Q: How does a nanobody grip a site where aromatic and aliphatic side chains lie among acidic loops and polar helix faces? The target is an SRPBCC domain-containing protein from the Bacteroidota/Chlorobiota group.

Target sequence: MADINHRITIKASAKKIYELIATKEGIQKWLTKEDGWKIKGKENLGDTLLFYFGENHHEMRVSKLETNKEVKWDCTVGHPEWIGTSVTFIIESKGDENILHFAHKGWTKQTNFFKQCNQVWEGSLIDIKNVVEAK

Starting nanobody: QVQLQESGGGLVQAGGSLRLSCAASGSSIDSKVMGWYRQAPGKQRELVAHSTISGTTDYADSVKGRFTISRDNAKNTVYLQMNSLKPEDTAVYYCNAEKLGLFDGPIDYWGQGTQVTVSS

A model of the two together, with the target as the first chain:
């Protein structure tokens, strides 16, 4: 098993960060830059979000929602290497700043696709920081 | 889509310096692997330098110690500082942005190139 892990310090409230990662509207602000990329489905606990990349998609079940603290998605349908993995976001308060901890856990092997996703997720955290701090 | 515009090329004497710029538009460079490549007449395009999303840099052996890649994410611009230039550095220099996906393989974007000529 292998995990992707990243963290980034964000000068914004936990509430603003949480809204960006827990809602479709928020996620669209940092993850929707690719042609053909769309979010469908619902973002409530137990619901499924669908992340489309053209004709392909991942179905991500929302398995944990802790307001202003944690969001977890479990991949149930998608790229074969994603199925059975989990994505987690954890917000850790540090005074007037917050640390956003990201993990994409449960990869069976560190393939070239694993390494590609590792870099994309790192860029995604930078995008989240830029979006939330621009206000 | 990402558009890349190189500038800063020109004619320079051996031992001199140039700074190439690559201004990006249409998308942010801070989520991309950025690189500089060069192609001399009759030769294949070769990697000169690249910068990963995390800021890790790597250089071709022939330029290590003389060239430096850097980013200014606020200006959405990548630079190549070229010092101690040699005639063998003469080439068209291309900026590259590599957009990585969460399902499919990478998409490369290329600039039009800028000529660097180093005279003896």
């Amino acid at each position: 098993m292998a995990d992707i892990n990243h963290r980034i310090t964000i000068k914004a409230s936990a509430k603003k960060i949480y809204e960006l990662i827990a809602t479709k509207e928020g996620i669209q602000k940092w993850l929707t830059k690719e042609d053909g990329w769309k979010i469908k489905g619902k973002e409530n606990l137990g619901d499924t979000l669908l992340f489309y990349f053209g004709e392909n998609h991942h179905e991500m079940r929302v398995s944990k929602l802790e307001t202003n603290k944690e969001v977890k998605w479990d991949c149930t349908v998608g790229h074969p290497e994603w199925i059975g993995t989990s994505v987690t976001f954890i917000i850790e308060s540090k005074g007037d700043e917050n640390i956003l901890h990201f993990a994409h856990k449960g990869w069976t092997k560190q393939t070239n696709f694993f390494k590609q996703c590792n870099q994309v997720w790192e860029g995604s955290l930078i995008d989240i920081k830029n979006v939330v701090e621009a206000k | 889509q990402v558009q890349l515009q190189e500038s800063g090329g020109g004619l320079v004497q051996a031992g001199g310096s140039l700074r190439l710029s690559c201004a990006a538009s249409g998308s942010s460079i801070d989520s991309k692997v950025m690189g500089w490549y060069r192609q001399a007449p009759g030769k294949q395009r070769e990697l000169v330098a690249h910068s990963t999303i995390s800021g890790t840099t790597d250089y071709a052996d022939s330029v290590k110690g003389r060239f430096t890649i850097s980013r200014d994410n606020a200006k959405n611009t990548v630079y190549l500082q070229m010092n101690s230039l040699k005639p063998e550095d003469t080439a068209v220099y291309y900026c590259n942005a590599e957009k990585l996906g969460l399902f499919d393989g990478p998409i490369d974007y290329w600039g039009q190139g800028t000529q660097v000529t180093v005279s003896s």

A: It has to cover the greasy surface while giving polar groups partners. Initially, the binder's CDR3 sets L102 against target F53, W82, C117, V120 and W121, with binder F103 beside target H58 and H79. CDR1 and CDR2 meet the target helix between Q119 and N130. Numbering is sequential along each chain, not by an antibody scheme. All structures and binding effects here are computed, not measured.

Q: Is the S31M+L102I+D104F mutant expected to bind the target worse?

A: Yes, worse. Binder S31 originally touches target G123, L102 occupies the hydrophobic cluster, and D104 makes a backbone hydrogen bond with target Q116. The mutant cannot be placed reliably, so its contacts are unknown. The start remains the running best.

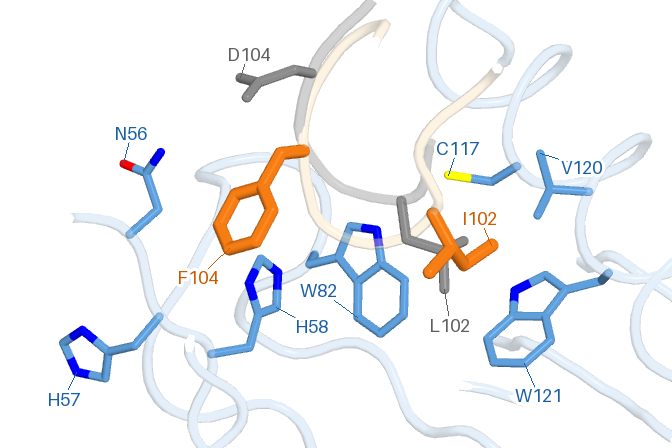
L102I+D104F is shown near target H58, W82 and W121, with old side chains gray, new ones orange and target residues blue. In every panel, a dashed line is a polar contact in that particular model; only those that persist from model to model count as bonds in the text.

Q: I'm curious whether D30Y+K99D+G101F+F103T holds the target more firmly in the predictions.

A: No, less firmly, and with no dependable pose. Binder D30 starts out hydrogen-bonded to target N130, K99 grazes target E34, and G101 has a backbone bond to target Q116. Adding an acid near E34 or removing the binder's F103 ring could each hurt.

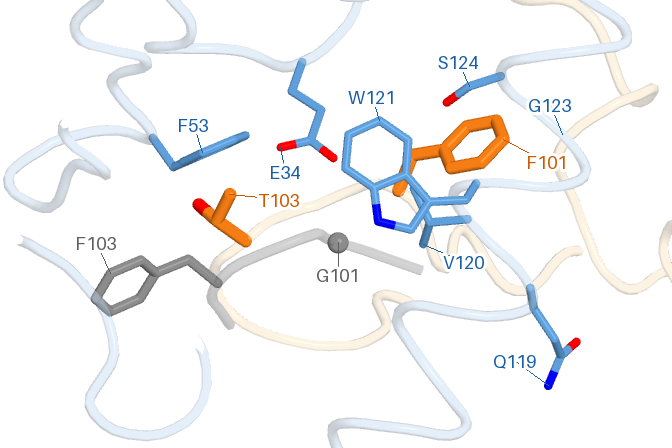
F103T+G101F is laid onto the earlier design's pose, near target F53, V120 and W121.

Q: Would swapping the running best for S54D+F103G improve predicted binding?

A: No, a setback, with no clear placement. Glycine removes the ring lying against target F53, H58 and H79, while binder position 54 turns acidic beside target E122. Either may contribute.

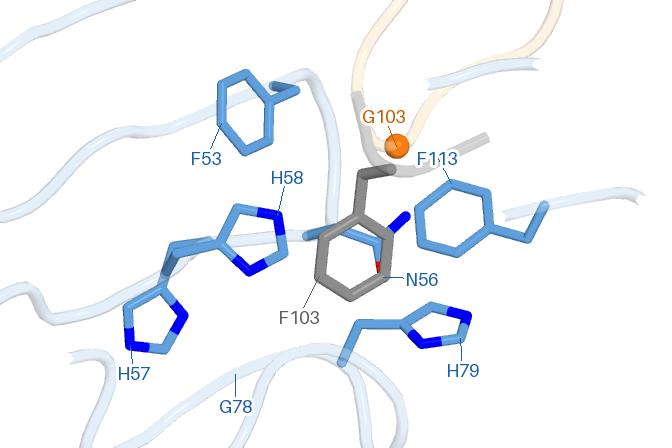
F103G is shown with target F53, N56, H58 and H79.

Q: Explain briefly how D30S+L100Y+F103M changes modelled binding.

A: It erodes binding. Binder D30 and L100 rest on the target helix, at I126 and at Q116 and Q119 respectively, and methionine lacks the flat face of binder F103. No trustworthy pose emerges to separate these effects.

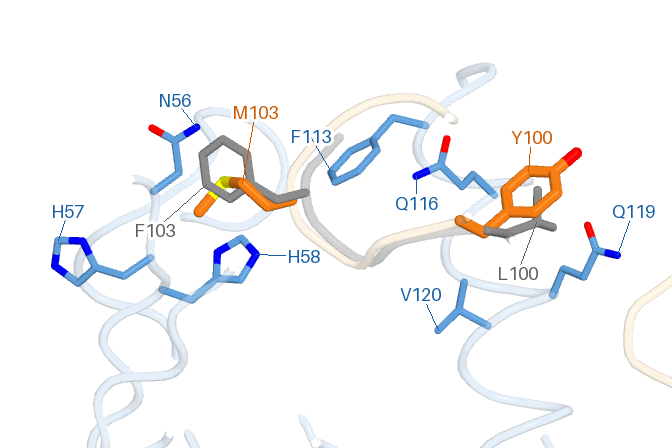
F103M+L100Y is shown with target H58, F113, Q116 and Q119.

Q: Is S54N+L100H predicted to bind worse?

A: Yes, worse, and its contacts are unresolved. Binder S54 only brushes target E122, whereas L100 lies along target Q116 and Q119. A more polar histidine may fit there less well, though the mutations are not separated.

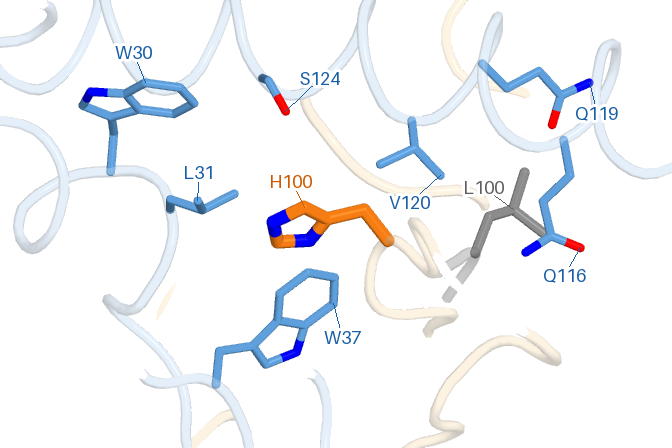
L100H is shown with target W37, Q116, Q119 and V120.

Q: Does S28H+S31R+L102F leave the target more firmly bound in the model?

A: Yes, far more firmly, and it becomes the running best. Binder F102 keeps leucine's contacts and also reaches target L31, suggesting that the ring fills the cluster better. Binder R31 trades serine's touch on target G123 for a salt bridge to D127. Binder H28 now grazes target E34, which also pairs with binder K32. No single mutation can take the credit.

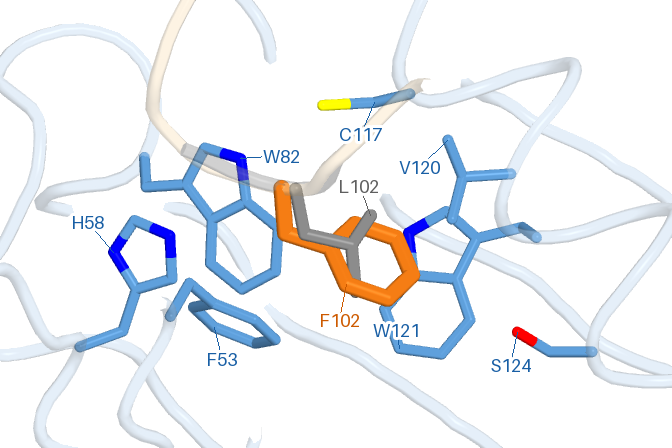
L102F is shown with target F53, W82, V120 and W121.

Q: Would T52Y+S54L+G101N+F102G be a predicted improvement on that?

A: No, a large setback, without a reliable pose. Glycine at binder 102 presumably leaves the hydrophobic cluster unfilled, and leucine cannot reproduce a serine side-chain hydrogen bond to target E122. Binder 52 and 101 also gain bulk near target Q119 and Q116.

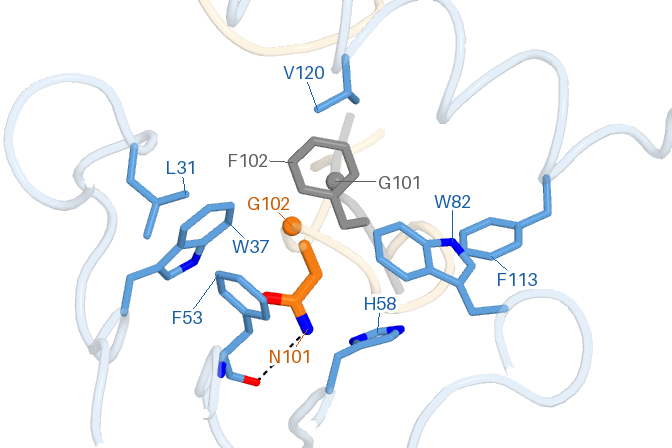
F102G+G101N is shown with target L31, F53, W82 and V120.

Q: What does I53L+F103I do to computed binding?

A: It weakens it. Binder 53 meets target Q119 either way. Binder I103 keeps target N56, H57 and H58 and adds F53, but loses G78 and H79, so the ring's reach may matter. New contacts with target E34 and D35 apparently do not compensate.

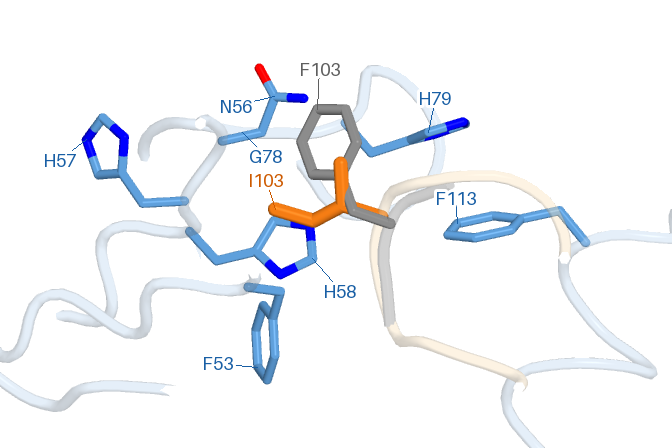
F103I is shown with target F53, H58, G78 and H79.

Q: Should we expect D30N+S54A to bind worse?

A: No, it is predicted to bind better, and both mutations carry forward. Binder 30 has no stable contact before or after, and A54 stays against target E122 while losing serine's hydrogen bond. The contacts do not explain the gain, although shedding negative charge might suit this acidic site.

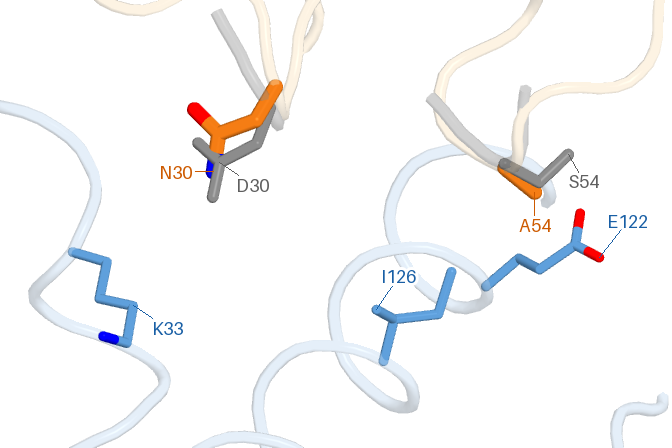
S54A+D30N is shown with target K33, E122 and I126.

Q: I'd like to know whether N30S+R31S+V33G+A54S gives a firmer predicted hold.

A: No, a far weaker one, with no settled pose. Binder R31 can no longer form its salt bridge to target D127, and glycine in place of binder V33, which skims target Q119, may loosen CDR1. The cause remains uncertain.

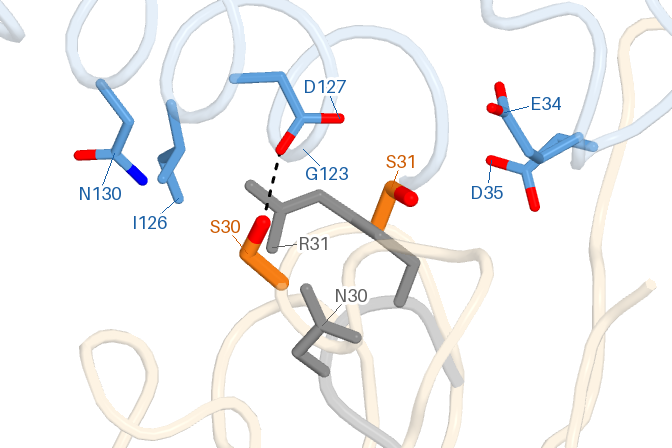
R31S+N30S is shown with target G123, I126, D127 and N130.

Q: Would moving to R31S+I53L+K99R+G101S improve modelled binding?

A: No, it is a large setback. The pose shifts, binder 31 loses target D127, and binder 53 nearly leaves target Q119. Binder S101 keeps the backbone bond to target Q116, but F102 and F103 lose target F53 and H79, respectively. New contacts elsewhere in CDR3 seem insufficient.

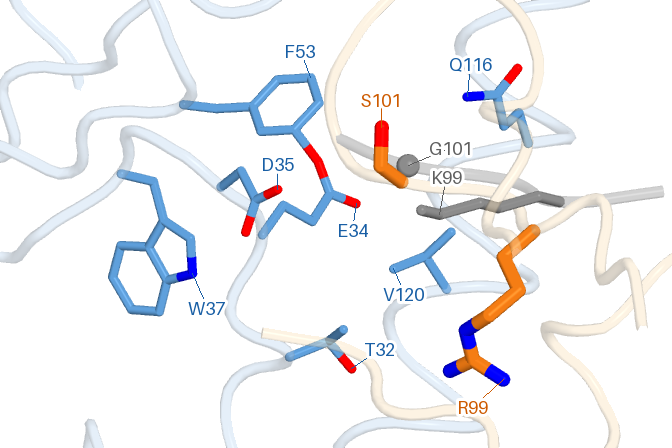
G101S+K99R is shown with target D35, W37, F53 and Q116.

Q: How does A54L+P106E change predicted binding?

A: It erodes it severely, leaving no credible placement. Leucine may crowd target E122, where binder A54 sits. Replacing binder P106, which lightly touches target Q116, adds an acid and may relax CDR3's shape.

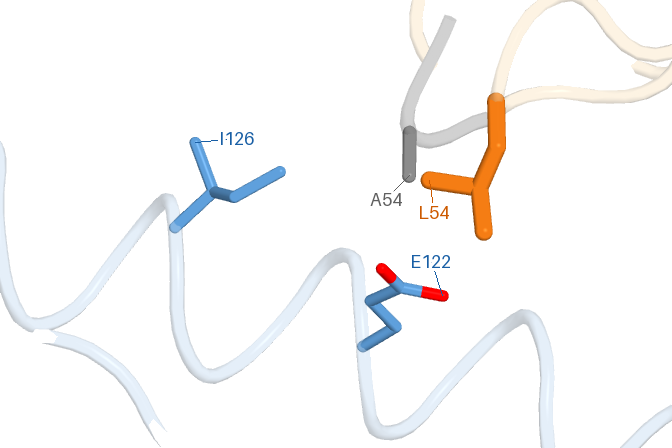
A54L is shown with target E122 and I126.

Q: Is R31S+T52S+A54S+G101R going to bind worse, by prediction?

A: No, better, making it the running best. In a shifted pose, binder R101 lies against target F53 and keeps the backbone bond to Q116. Binder S31 replaces the salt bridge to target D127 with a hydrogen bond and touches G123 and I126, while binder H28 and N30 reach target N130. CDR2's contacts weaken. R31S also appears in losing mutants, so its effect probably depends on the accompanying mutations.

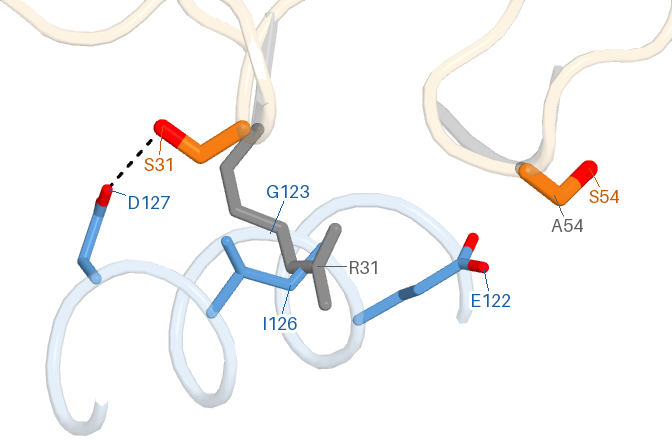
R31S+A54S is shown with the old binder laid onto the new pose, near target E122, G123, I126 and D127.

Q: Is the target expected to be held more firmly by N30D+K99R+F102L+D104N?

A: No, far less firmly. Binder 30 and 104 keep their contacts, and R99 even adds a salt bridge to target D35. Binder L102 still occupies the cluster, but F103 loses target H79. Poorer filling by leucine is plausible, though the contacts hardly explain so large a drop.

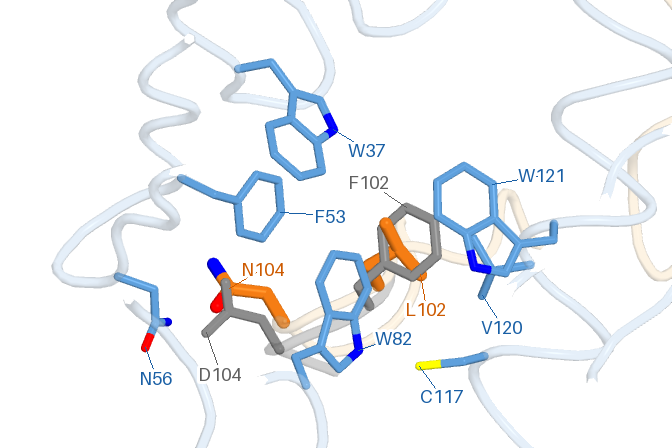
F102L+D104N is shown with target W37, F53, W82 and W121.

Q: Would replacing the running best with S31R+R101N help in the predictions?

A: No, a large setback. Binder R31 regains the salt bridge to target D127, but N101 lacks arginine's contact with target F53. The pose shifts, and binder H28 and N30 leave target N130. Serine at 31, arginine at 101 or both may support the running best's pose.

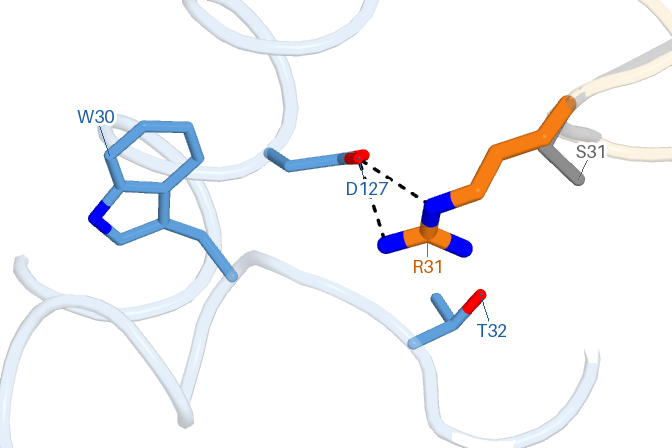
S31R is shown with the old binder laid onto the new pose, near target W30, T32 and D127.

Q: Briefly, how does L100I+R101E affect modelled binding?

A: It erodes it sharply. Binder 100 moves from target Q119 to V120. Binder E101 keeps target F53 and Q116 and gains a hydrogen bond to W37, but brings its negative charge close to target D35. Repulsion is a likely contributor.

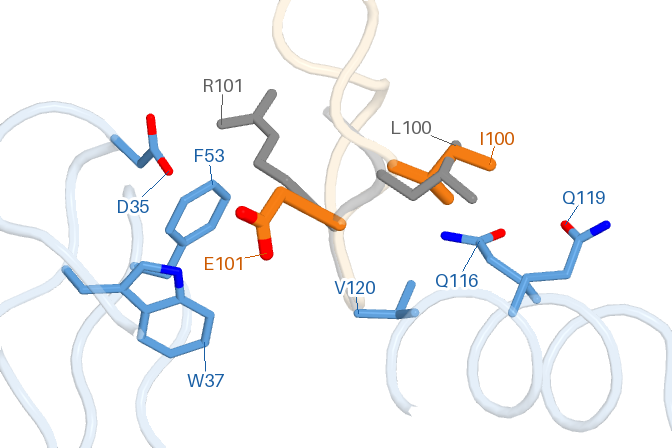
R101E+L100I is shown with target D35, W37, F53 and V120.

Q: Does S27P+F102I come out as a worse binder in the model?

A: Yes, far worse. Binder 27 has no lasting contact either way, though proline could reshape CDR1. Binder I102 gains target W37 and F113 but loses W121, and binder F103 loses target W37. A branched side chain seems a poor substitute for the ring.

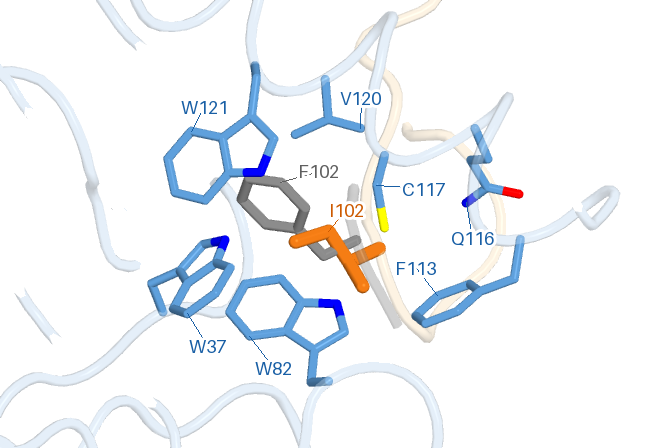
F102I is shown with target W37, W82, F113 and W121.

Q: I'm curious whether M34V+E98K gives a firmer computed grip.

A: Yes, firmer, and it becomes the running best. Neither binder position contacts the target steadily before or after, so contacts offer no explanation. Trading an acid for a base may suit the acidic surface, or the mutations may alter how the loops are supported.

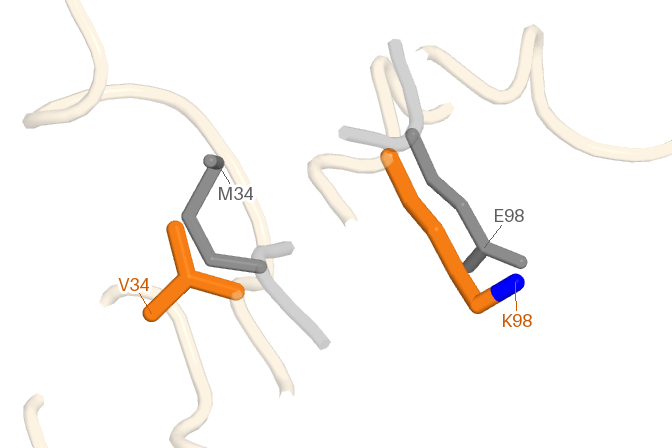
M34V+E98K is shown with no target residue close enough to be drawn.

Q: Which design is best overall?

A: That one, which is predicted to bind far better than the start and has a confidently modelled interface. It carries S28H+D30N+M34V+T52S+E98K+G101R+L102F, with positions 31 and 54 back at serine.

Final sequence: QVQLQESGGGLVQAGGSLRLSCAASGSHINSKVVGWYRQAPGKQRELVAHSSISGTTDYADSVKGRFTISRDNAKNTVYLQMNSLKPEDTAVYYCNAKKLRFFDGPIDYWGQGTQVTVSS

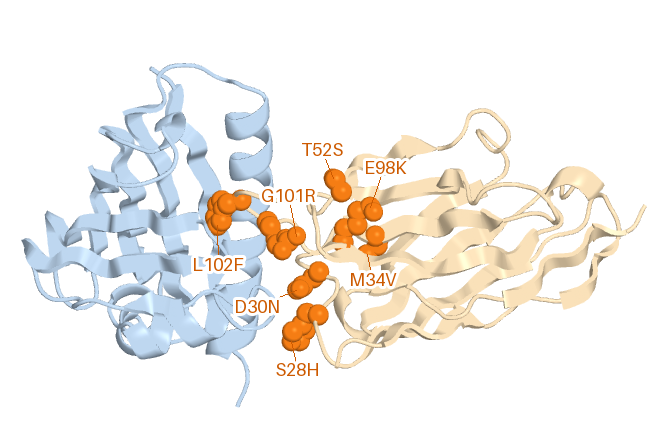
The whole final complex is shown with the target pale blue, the binder pale orange and side chains that differ from the start as orange spheres.

Q: What does this target want from a binder?

A: The predictions favor an aromatic pair in CDR3: F102 against target W82, C117, V120 and W121, and F103 against target W37, H58, H79, W82 and F113. Beside them, they favor binder L100 on target Q119 and R101 along target D35 and F53, with backbone bonds from binder 101 and 102 to target Q116.

Around this core, they favor polar and basic partners. Binder N30 and S31 hydrogen-bond to target N130 and D127, while binder K32 and K99 pair with target E34 and D127.

They disfavor replacing either phenylalanine with a smaller or aliphatic side chain, and placing an acid near target D35. An added salt bridge alone is no guarantee of better predicted binding. Because every mutant combines mutations, these preferences for individual positions remain inferences.